# Mutating a minibinder against NADPH-dependent 7-cyano-7-deazaguanine reductase

Target, NADPH-dependent 7-cyano-7-deazaguanine reductase: MNKEIIEVFDNTYPDRDYTIEIINPEFTSVCPKTGLPDFGTITVNYVPDKSCIELKSLKYYFLEFRNAGIFYENITNRILDDLVEACQPRRMTVKTEWNARGGITETVTVSYSKSKE

Starting binder: QSEEERDLERLVRRFNRIVNDGKSGKISHIEATQKAAMLVADYAKKHGRDSLARFAKNSKENMAKLSEKELGETFEEYMDGLLRVVKIDYKMHQ

Folding the sequences together gives this model.
Amino acid sequence: MNKEIIEVFDNTYPDRDYTIEIINPEFTSVCPKTGLPDFGTITVNYVPDKSCIELKSLKYYFLEFRNAGIFYENITNRILDDLVEACQPRRMTVKTEWNARGGITETVTVSYSKSKE
Amino acid sequence: QSEEERDLERLVRRFNRIVNDGKSGKISHIEATQKAAMLVADYAKKHGRDSLARFAKNSKENMAKLSEKELGETFEEYMDGLLRVVKIDYKMHQ
């Protein structure tokens, strides 16, 4: 994945905590076992520090996964790591919800909180 | 209506015919999946969508590894998924 696609802009309200929720209901990747396309919903929920994520660039970042044969758990953790690196939030949660396969659904949730000094 | 939107509408109609032919047994599941992947690849190449073209090529190769029985068990899911990938690509490039 090309995390360099992700762009940020300045948070002009750094003196208060507020939550940004971003939902992509049309995320797609490839099952590493079968080669069939997988579909899911990604929810990013974060409290910005100095920077906010620019949404158009984030759209193309998510689209980069369409040929990626990566397990759901690894996709979710990679997205968290890439977004944290890009915008250094106070807190962030990435949740992925995956369409059922064989009657089983999966939801993966990973979180980050910035360490206080 | 753009040329790409007209092309997508034609692709969807041809895709649906291929799905029906595969479900009815007029063509085998492998023939149907191969034809559908070729439609997507041609559309992707015409509109400069290299990543989508690569997806179609990889999908074609992966489905060719399955037996007809395995393809039959996954046929509708695969065809629905392939079309959904194309529609997502179209939406994201508007």

All structures and binding outcomes here were computed, and none was measured experimentally.

## 1. E77N

Here's what E77N did in the prediction: it left affinity about unchanged. The binder's Glu77, in helix 4, only grazed the target's Arg101, and Asn did the same. The charge apparently contributed little, and the starting design remained the baseline.

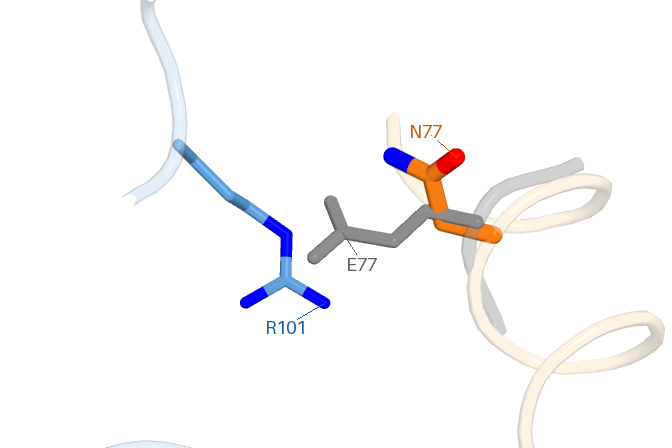
E77N beside Arg101, with the old side chain gray, the new one orange and target residues blue. Dashes in these pictures mark polar contacts in a single prediction; the discussion ignores those that don't recur across predictions.

## 2. F55I

For predicted binding, F55I was highly detrimental. Phe55, in binder helix 3, had rested on the target's Val30 and Pro37 while hydrogen bonding to Asn67 through backbone. With Ile, no reliable pose emerged. A shorter, branched side chain probably could not replace the ring's broad surface, and it was dropped.

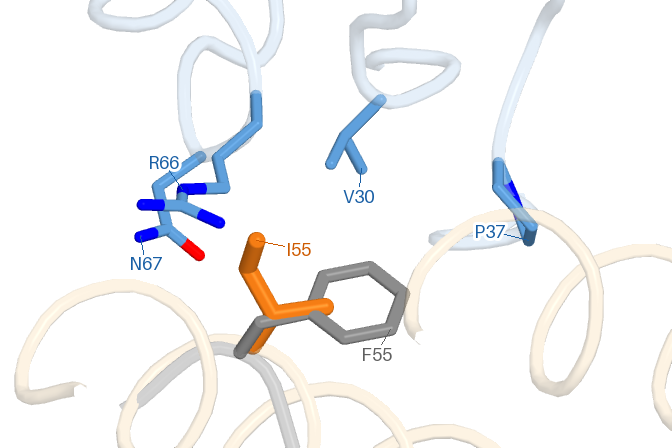
F55I laid onto the earlier pose, with target Val30, Pro37, Arg66 and Asn67.

## 3. E77Y/D89S

The modeled complex suggested that E77Y/D89S loosened binding. Tyr77 gained packing on the target's Leu36 and Arg101 and a hydrogen bond to the Pro37 backbone. However, Ser89 in helix 4 reduced Asp89's salt bridge with target Arg66 to a hydrogen bond, and binder Met92 lost its backbone hydrogen bond to target Lys59. Those losses may have outweighed the gains; neither mutation was kept.

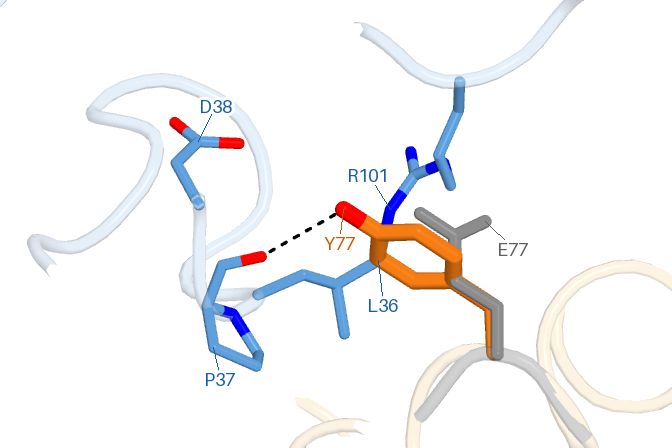
E77Y with target Leu36, Pro37, Asp38 and Arg101.

## 4. L52K

What L52K produced was much weaker predicted binding, and it was discarded. Leu52 in helix 3 had only brushed the target's Arg66, yet Lys left no credible pose. So slight a contact does not explain this, though charge repulsion or disturbed packing within the binder could.

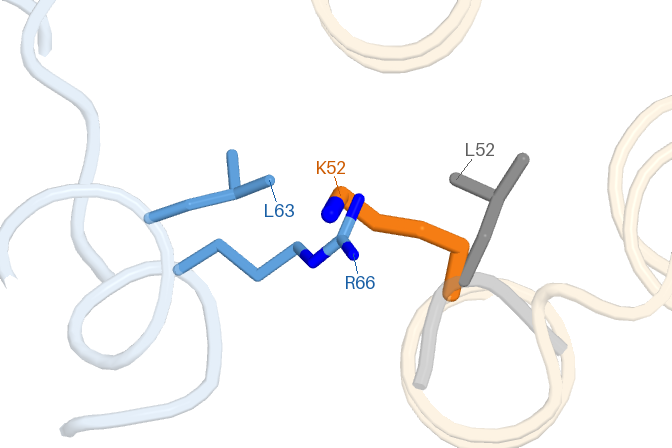
L52K overlaid on the earlier pose, near target Leu63 and Arg66.

## 5. E77D

E77D left predicted affinity essentially where it was. Asp77 packed against the target's Arg101 and formed a salt bridge that Glu had not made. The pair brought no clear benefit, perhaps because water competes well for surface charges, so Glu77 stayed.

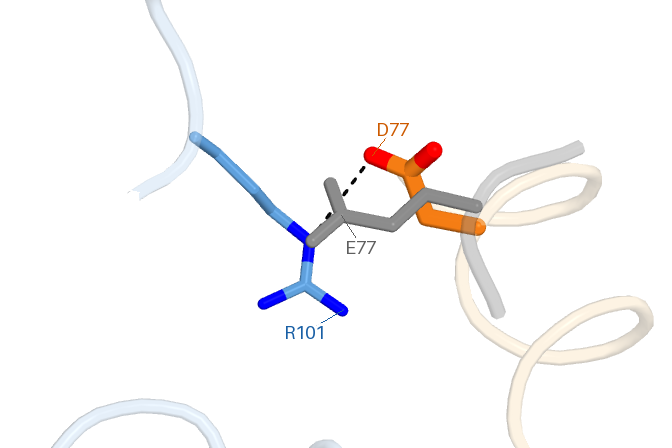
E77D next to target Arg101.

## 6. N58L/I88T

For binding, N58L/I88T was predicted to be detrimental. Position 58 in helix 3 merely traded a glancing contact with target Asn67 for one with Val30. In helix 4, Ile88 had packed on the target's Glu26 and Phe39, whereas Thr only hydrogen bonded to Glu26, which binder Lys91 also stopped packing against. Lost nonpolar contact seemed the likelier cause, though neither mutation was isolated. Both were dropped.

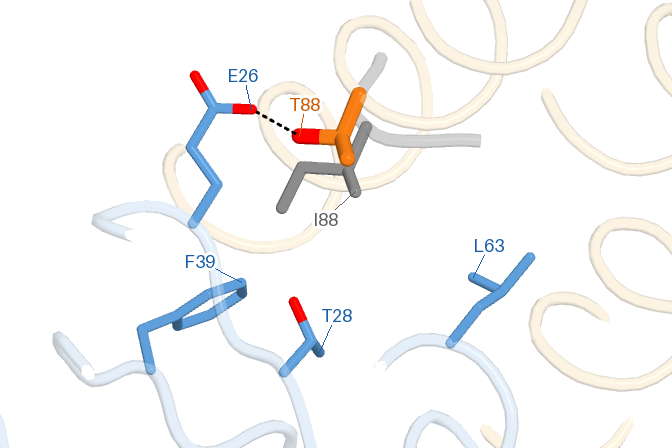
I88T with target Glu26, Thr28, Phe39 and Leu63.

## 7. E77D/D89E

The model suggested that E77D/D89E weakened binding relative to the baseline, which was retained. Glu89 kept the salt bridge to target Arg66 and packed against it, but Asp77 had no stable contact and binder Lys91 lost its packing on target Glu26. Since E77D alone was neutral, suspicion fell on the longer acid at 89, despite its matching charge.

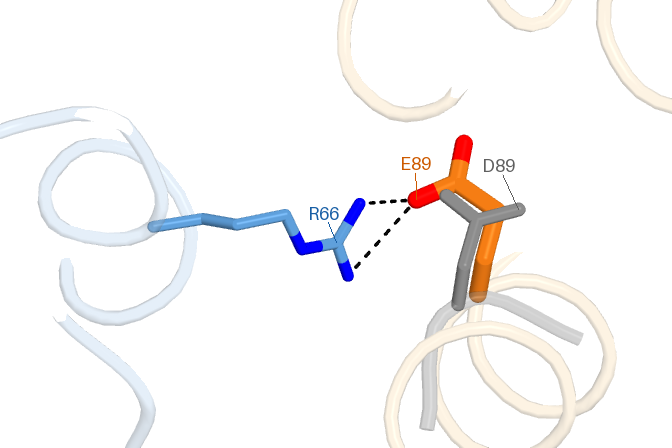
D89E beside target Arg66.

## 8. R54K

R54K produced tighter predicted binding and became the new baseline. Arg54 in helix 3 had scarcely reached the target's Asn67 loop, whereas Lys packed against that residue. The binder also gained packing of Leu52 on target Arg66 and Ile88 on target Thr28. With the charge conserved, the slimmer side chain plausibly let the helices settle more snugly.

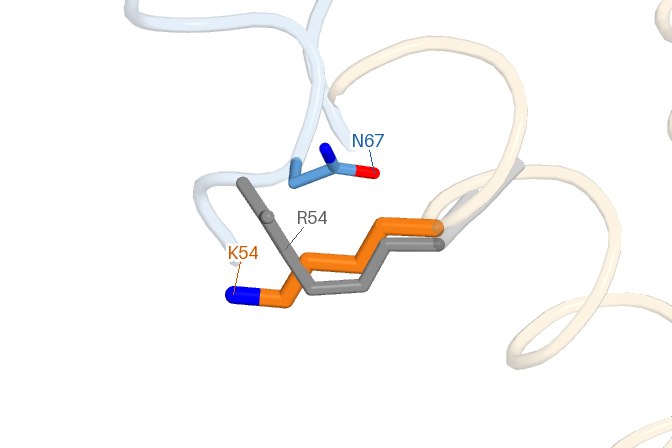
R54K beside target Asn67.

## 9. Y78E/D89E

Here's what Y78E/D89E did: it sharply lowered predicted affinity. Like Tyr78 in helix 4, Glu78 touched the target's Leu36, and it added a salt bridge to Arg101. Glu89 still paired with target Arg66, but binder Leu52 lost its packing there and Met92 lost its backbone bond to target Lys59. A carboxylate probably suited Leu36 less than a ring did, although D89E was already suspect. Neither was kept.

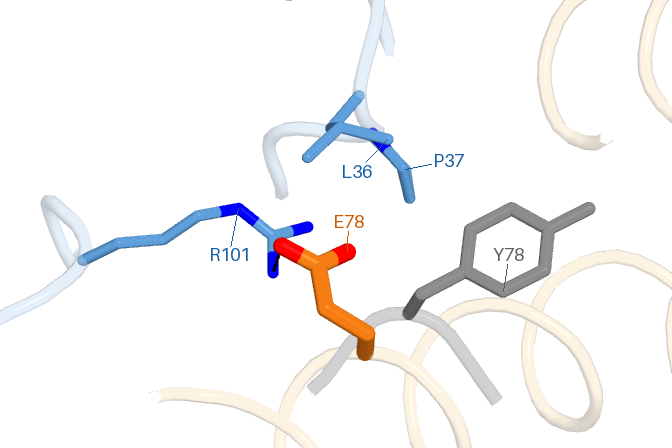
Y78E with target Leu36, Pro37 and Arg101.

## 10. L52I/N62H

L52I/N62H, both in helix 3, was detrimental to modeled binding and was set aside. Ile52 packed on target Arg66 as Leu had. His62 hydrogen bonded to the target's Thr34 backbone, where Asn had only skimmed Gly35. Meanwhile, binder Ser51 and Phe55 lost hydrogen bonds to target Asn67, and Phe55 left Arg66. Either mutation might have shifted the helix.

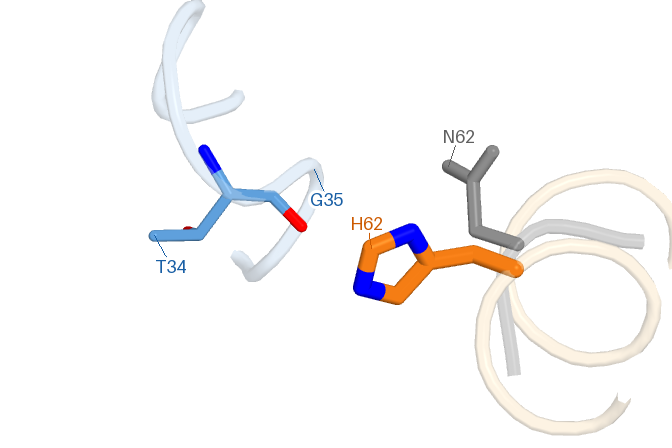
N62H near target Thr34 and Gly35.

## 11. M63V/V85L

The modeled complex indicated that M63V/V85L greatly loosened binding, so neither was adopted. In helix 3, Val63 gave up Met's faint contact with target Leu36. In helix 4, Val85 had nestled against the target's Pro37, Phe39 and Arg66; Leu kept Arg66 but swapped the others for Thr28. Binder Met92 reached target Tyr60 but lost its Lys59 bond, and binder Leu52 and Ile88 lost packing too. Leu may have been too bulky, though M63V could also have hurt.

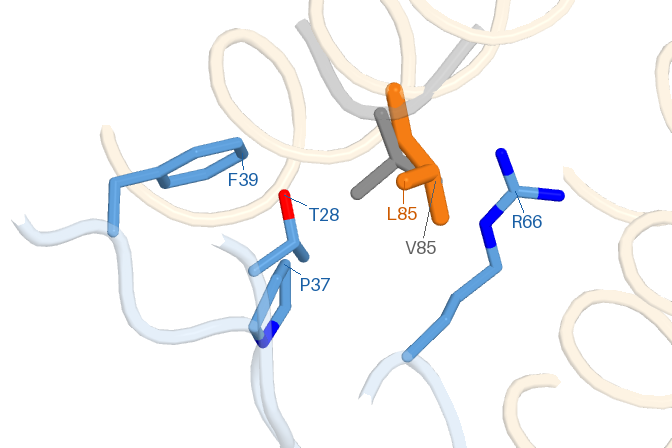
V85L with target Thr28, Pro37, Phe39 and Arg66.

## 12. G81V/I88N

What G81V/I88N produced was far weaker predicted binding. Val81 in helix 4 packed on the target's Pro37 and Phe39, which Gly had hardly touched, while Asn88 kept Glu26 but lost Ile's contacts with Thr28 and Phe39. Binder Asn62 engaged target Gly35, Phe55 moved from Val30 to Thr28, Tyr78 left Leu36 and Leu52 left Arg66. Crowding at 81 and polarity at 88 may both have disturbed the fit, and the baseline stood.

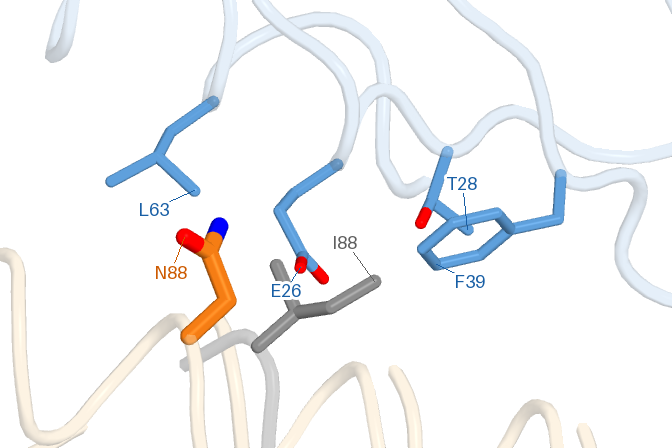
I88N with target Glu26, Thr28, Phe39 and Leu63.

## 13. N62E/M92L

N62E/M92L kept predicted affinity roughly level and was not carried forward. Glu62, like Asn, only skimmed target Gly35. Leu92 in helix 4 preserved packing on the target's Lys59 and Leu63 but lost Glu26 and the backbone bond to Lys59. Binder Glu77 gained target Leu36, while Leu52 and Ile88 lost Arg66 and Thr28. Nonpolar packing at 92 seemed to matter more than the hydrogen bond.

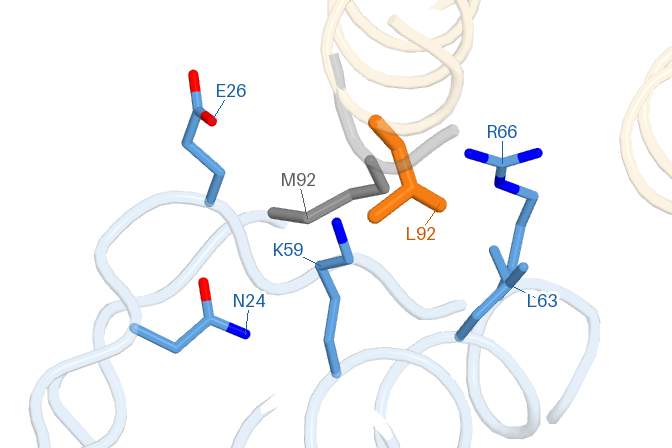
M92L with target Asn24, Glu26, Lys59, Leu63 and Arg66.

## 14. R84Y/I88H

For predicted binding, R84Y/I88H was severely detrimental and was dropped. Arg84 and Ile88, a turn apart in helix 4, had both leaned on the target's Phe39, with Ile88 also covering Glu26 and Thr28. The variant had no dependable pose. Rigid rings may not have fitted against these strands, but the blame could not be divided.

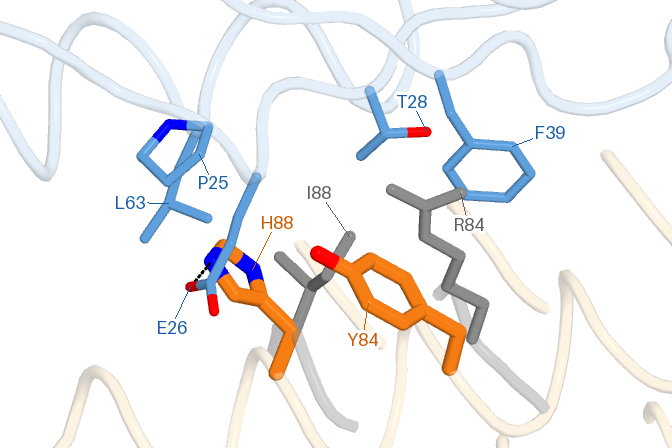
R84Y/I88H with target Pro25, Glu26, Thr28, Phe39 and Leu63.

## 15. F55N/G81V

The model suggested that F55N/G81V loosened binding drastically, and the baseline stayed. No convincing pose remained. Asn removed the ring that had covered the target's Val30, Pro37 and Arg66, while Val81 added bulk near Pro37 and Phe39. Given F55I, losing the ring could have been enough, though G81V may have contributed.

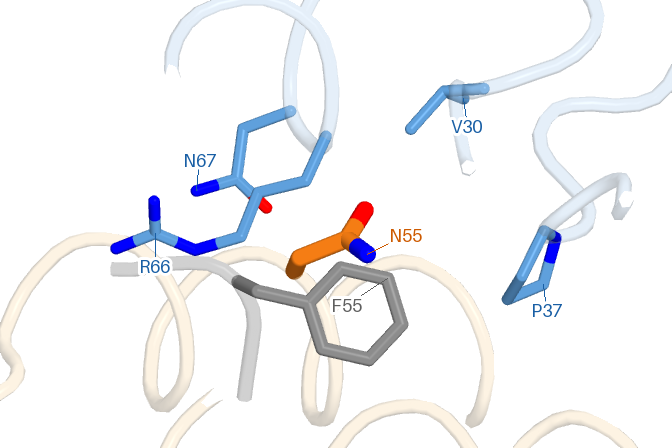
F55N with target Val30, Pro37, Arg66 and Asn67.

## 16. L52K/H93P

L52K/H93P produced much weaker predicted binding, with no trustworthy pose, and was discarded. Leu52 had packed on target Arg66, while His93, at the end of helix 4, had lightly touched the target's Tyr60, Leu63 and Arg66. Proline can disrupt a helix, but L52K alone had already abolished the pose, so this revealed little about position 93.

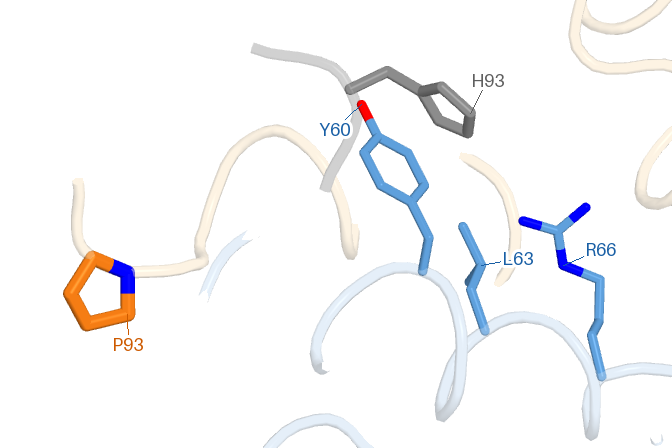
H93P laid onto the earlier pose, with target Tyr60, Leu63 and Arg66.

## 17. Y78F/H93F

Here's what Y78F/H93F did: it raised predicted affinity, and both mutations were kept. Phe78 retained Tyr's packing on target Leu36, and Phe93 packed on the target's Tyr60 and Leu63, which His had only brushed. Binder Ser51 also gained Leu63, although Leu52, Val85 and Ile88 lost Arg66, Pro37 and Thr28, respectively. Covering the target's helix with a nonpolar ring was a plausible explanation, but neither mutation was tested alone.

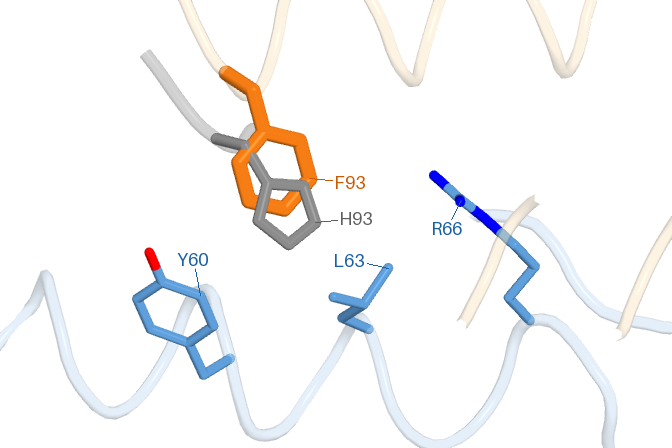
H93F with target Tyr60, Leu63 and Arg66.

## What the predictions favor

The best design combined R54K/Y78F/H93F and was predicted to bind far better than the start, with a confidently modeled interface.

Final binder: QSEEERDLERLVRRFNRIVNDGKSGKISHIEATQKAAMLVADYAKKHGRDSLAKFAKNSKENMAKLSEKELGETFEEFMDGLLRVVKIDYKMFQ

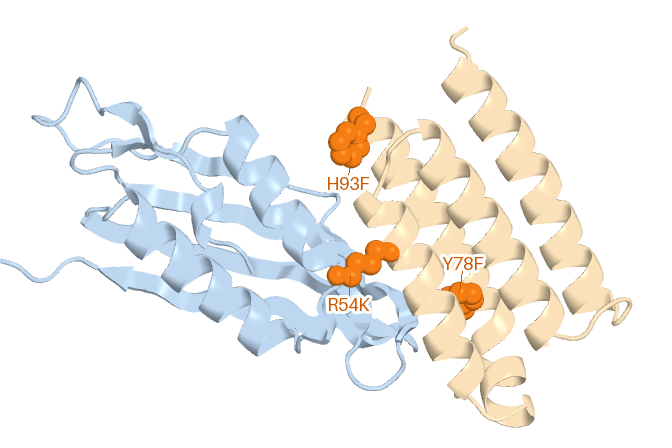
The final complex, with the target pale blue, the binder pale orange and the changed side chains as orange spheres.

On binder helix 3, the predictions favor Phe55 against the target's Pro37 and Arg66, Lys54 against Asn67, and Ser51 hydrogen bonding to Asn67 through backbone. On helix 4, they favor an aromatic at 78 over Leu36, Gly at 81, and Arg84, Val85 and Ile88 around Phe39. The target's Lys59, Tyr60 and Leu63 appear to want nonpolar cover from Met or Leu at 92 and Phe at 93. Binder Asp89 and Lys91 supply opposite charges for target Arg66 and Glu26.

Position 77 was tolerant, even though Glu77 paired with target Arg101 in the final model. The clearest things to avoid are Lys at 52 and losing the ring at 55. Evidence from paired mutations also argues against polar residues at 88, an acid at 78, extra bulk at 81 or 85, and replacing Asp89. Throughout, a new salt bridge or hydrogen bond did not make up for lost packing in the predictions.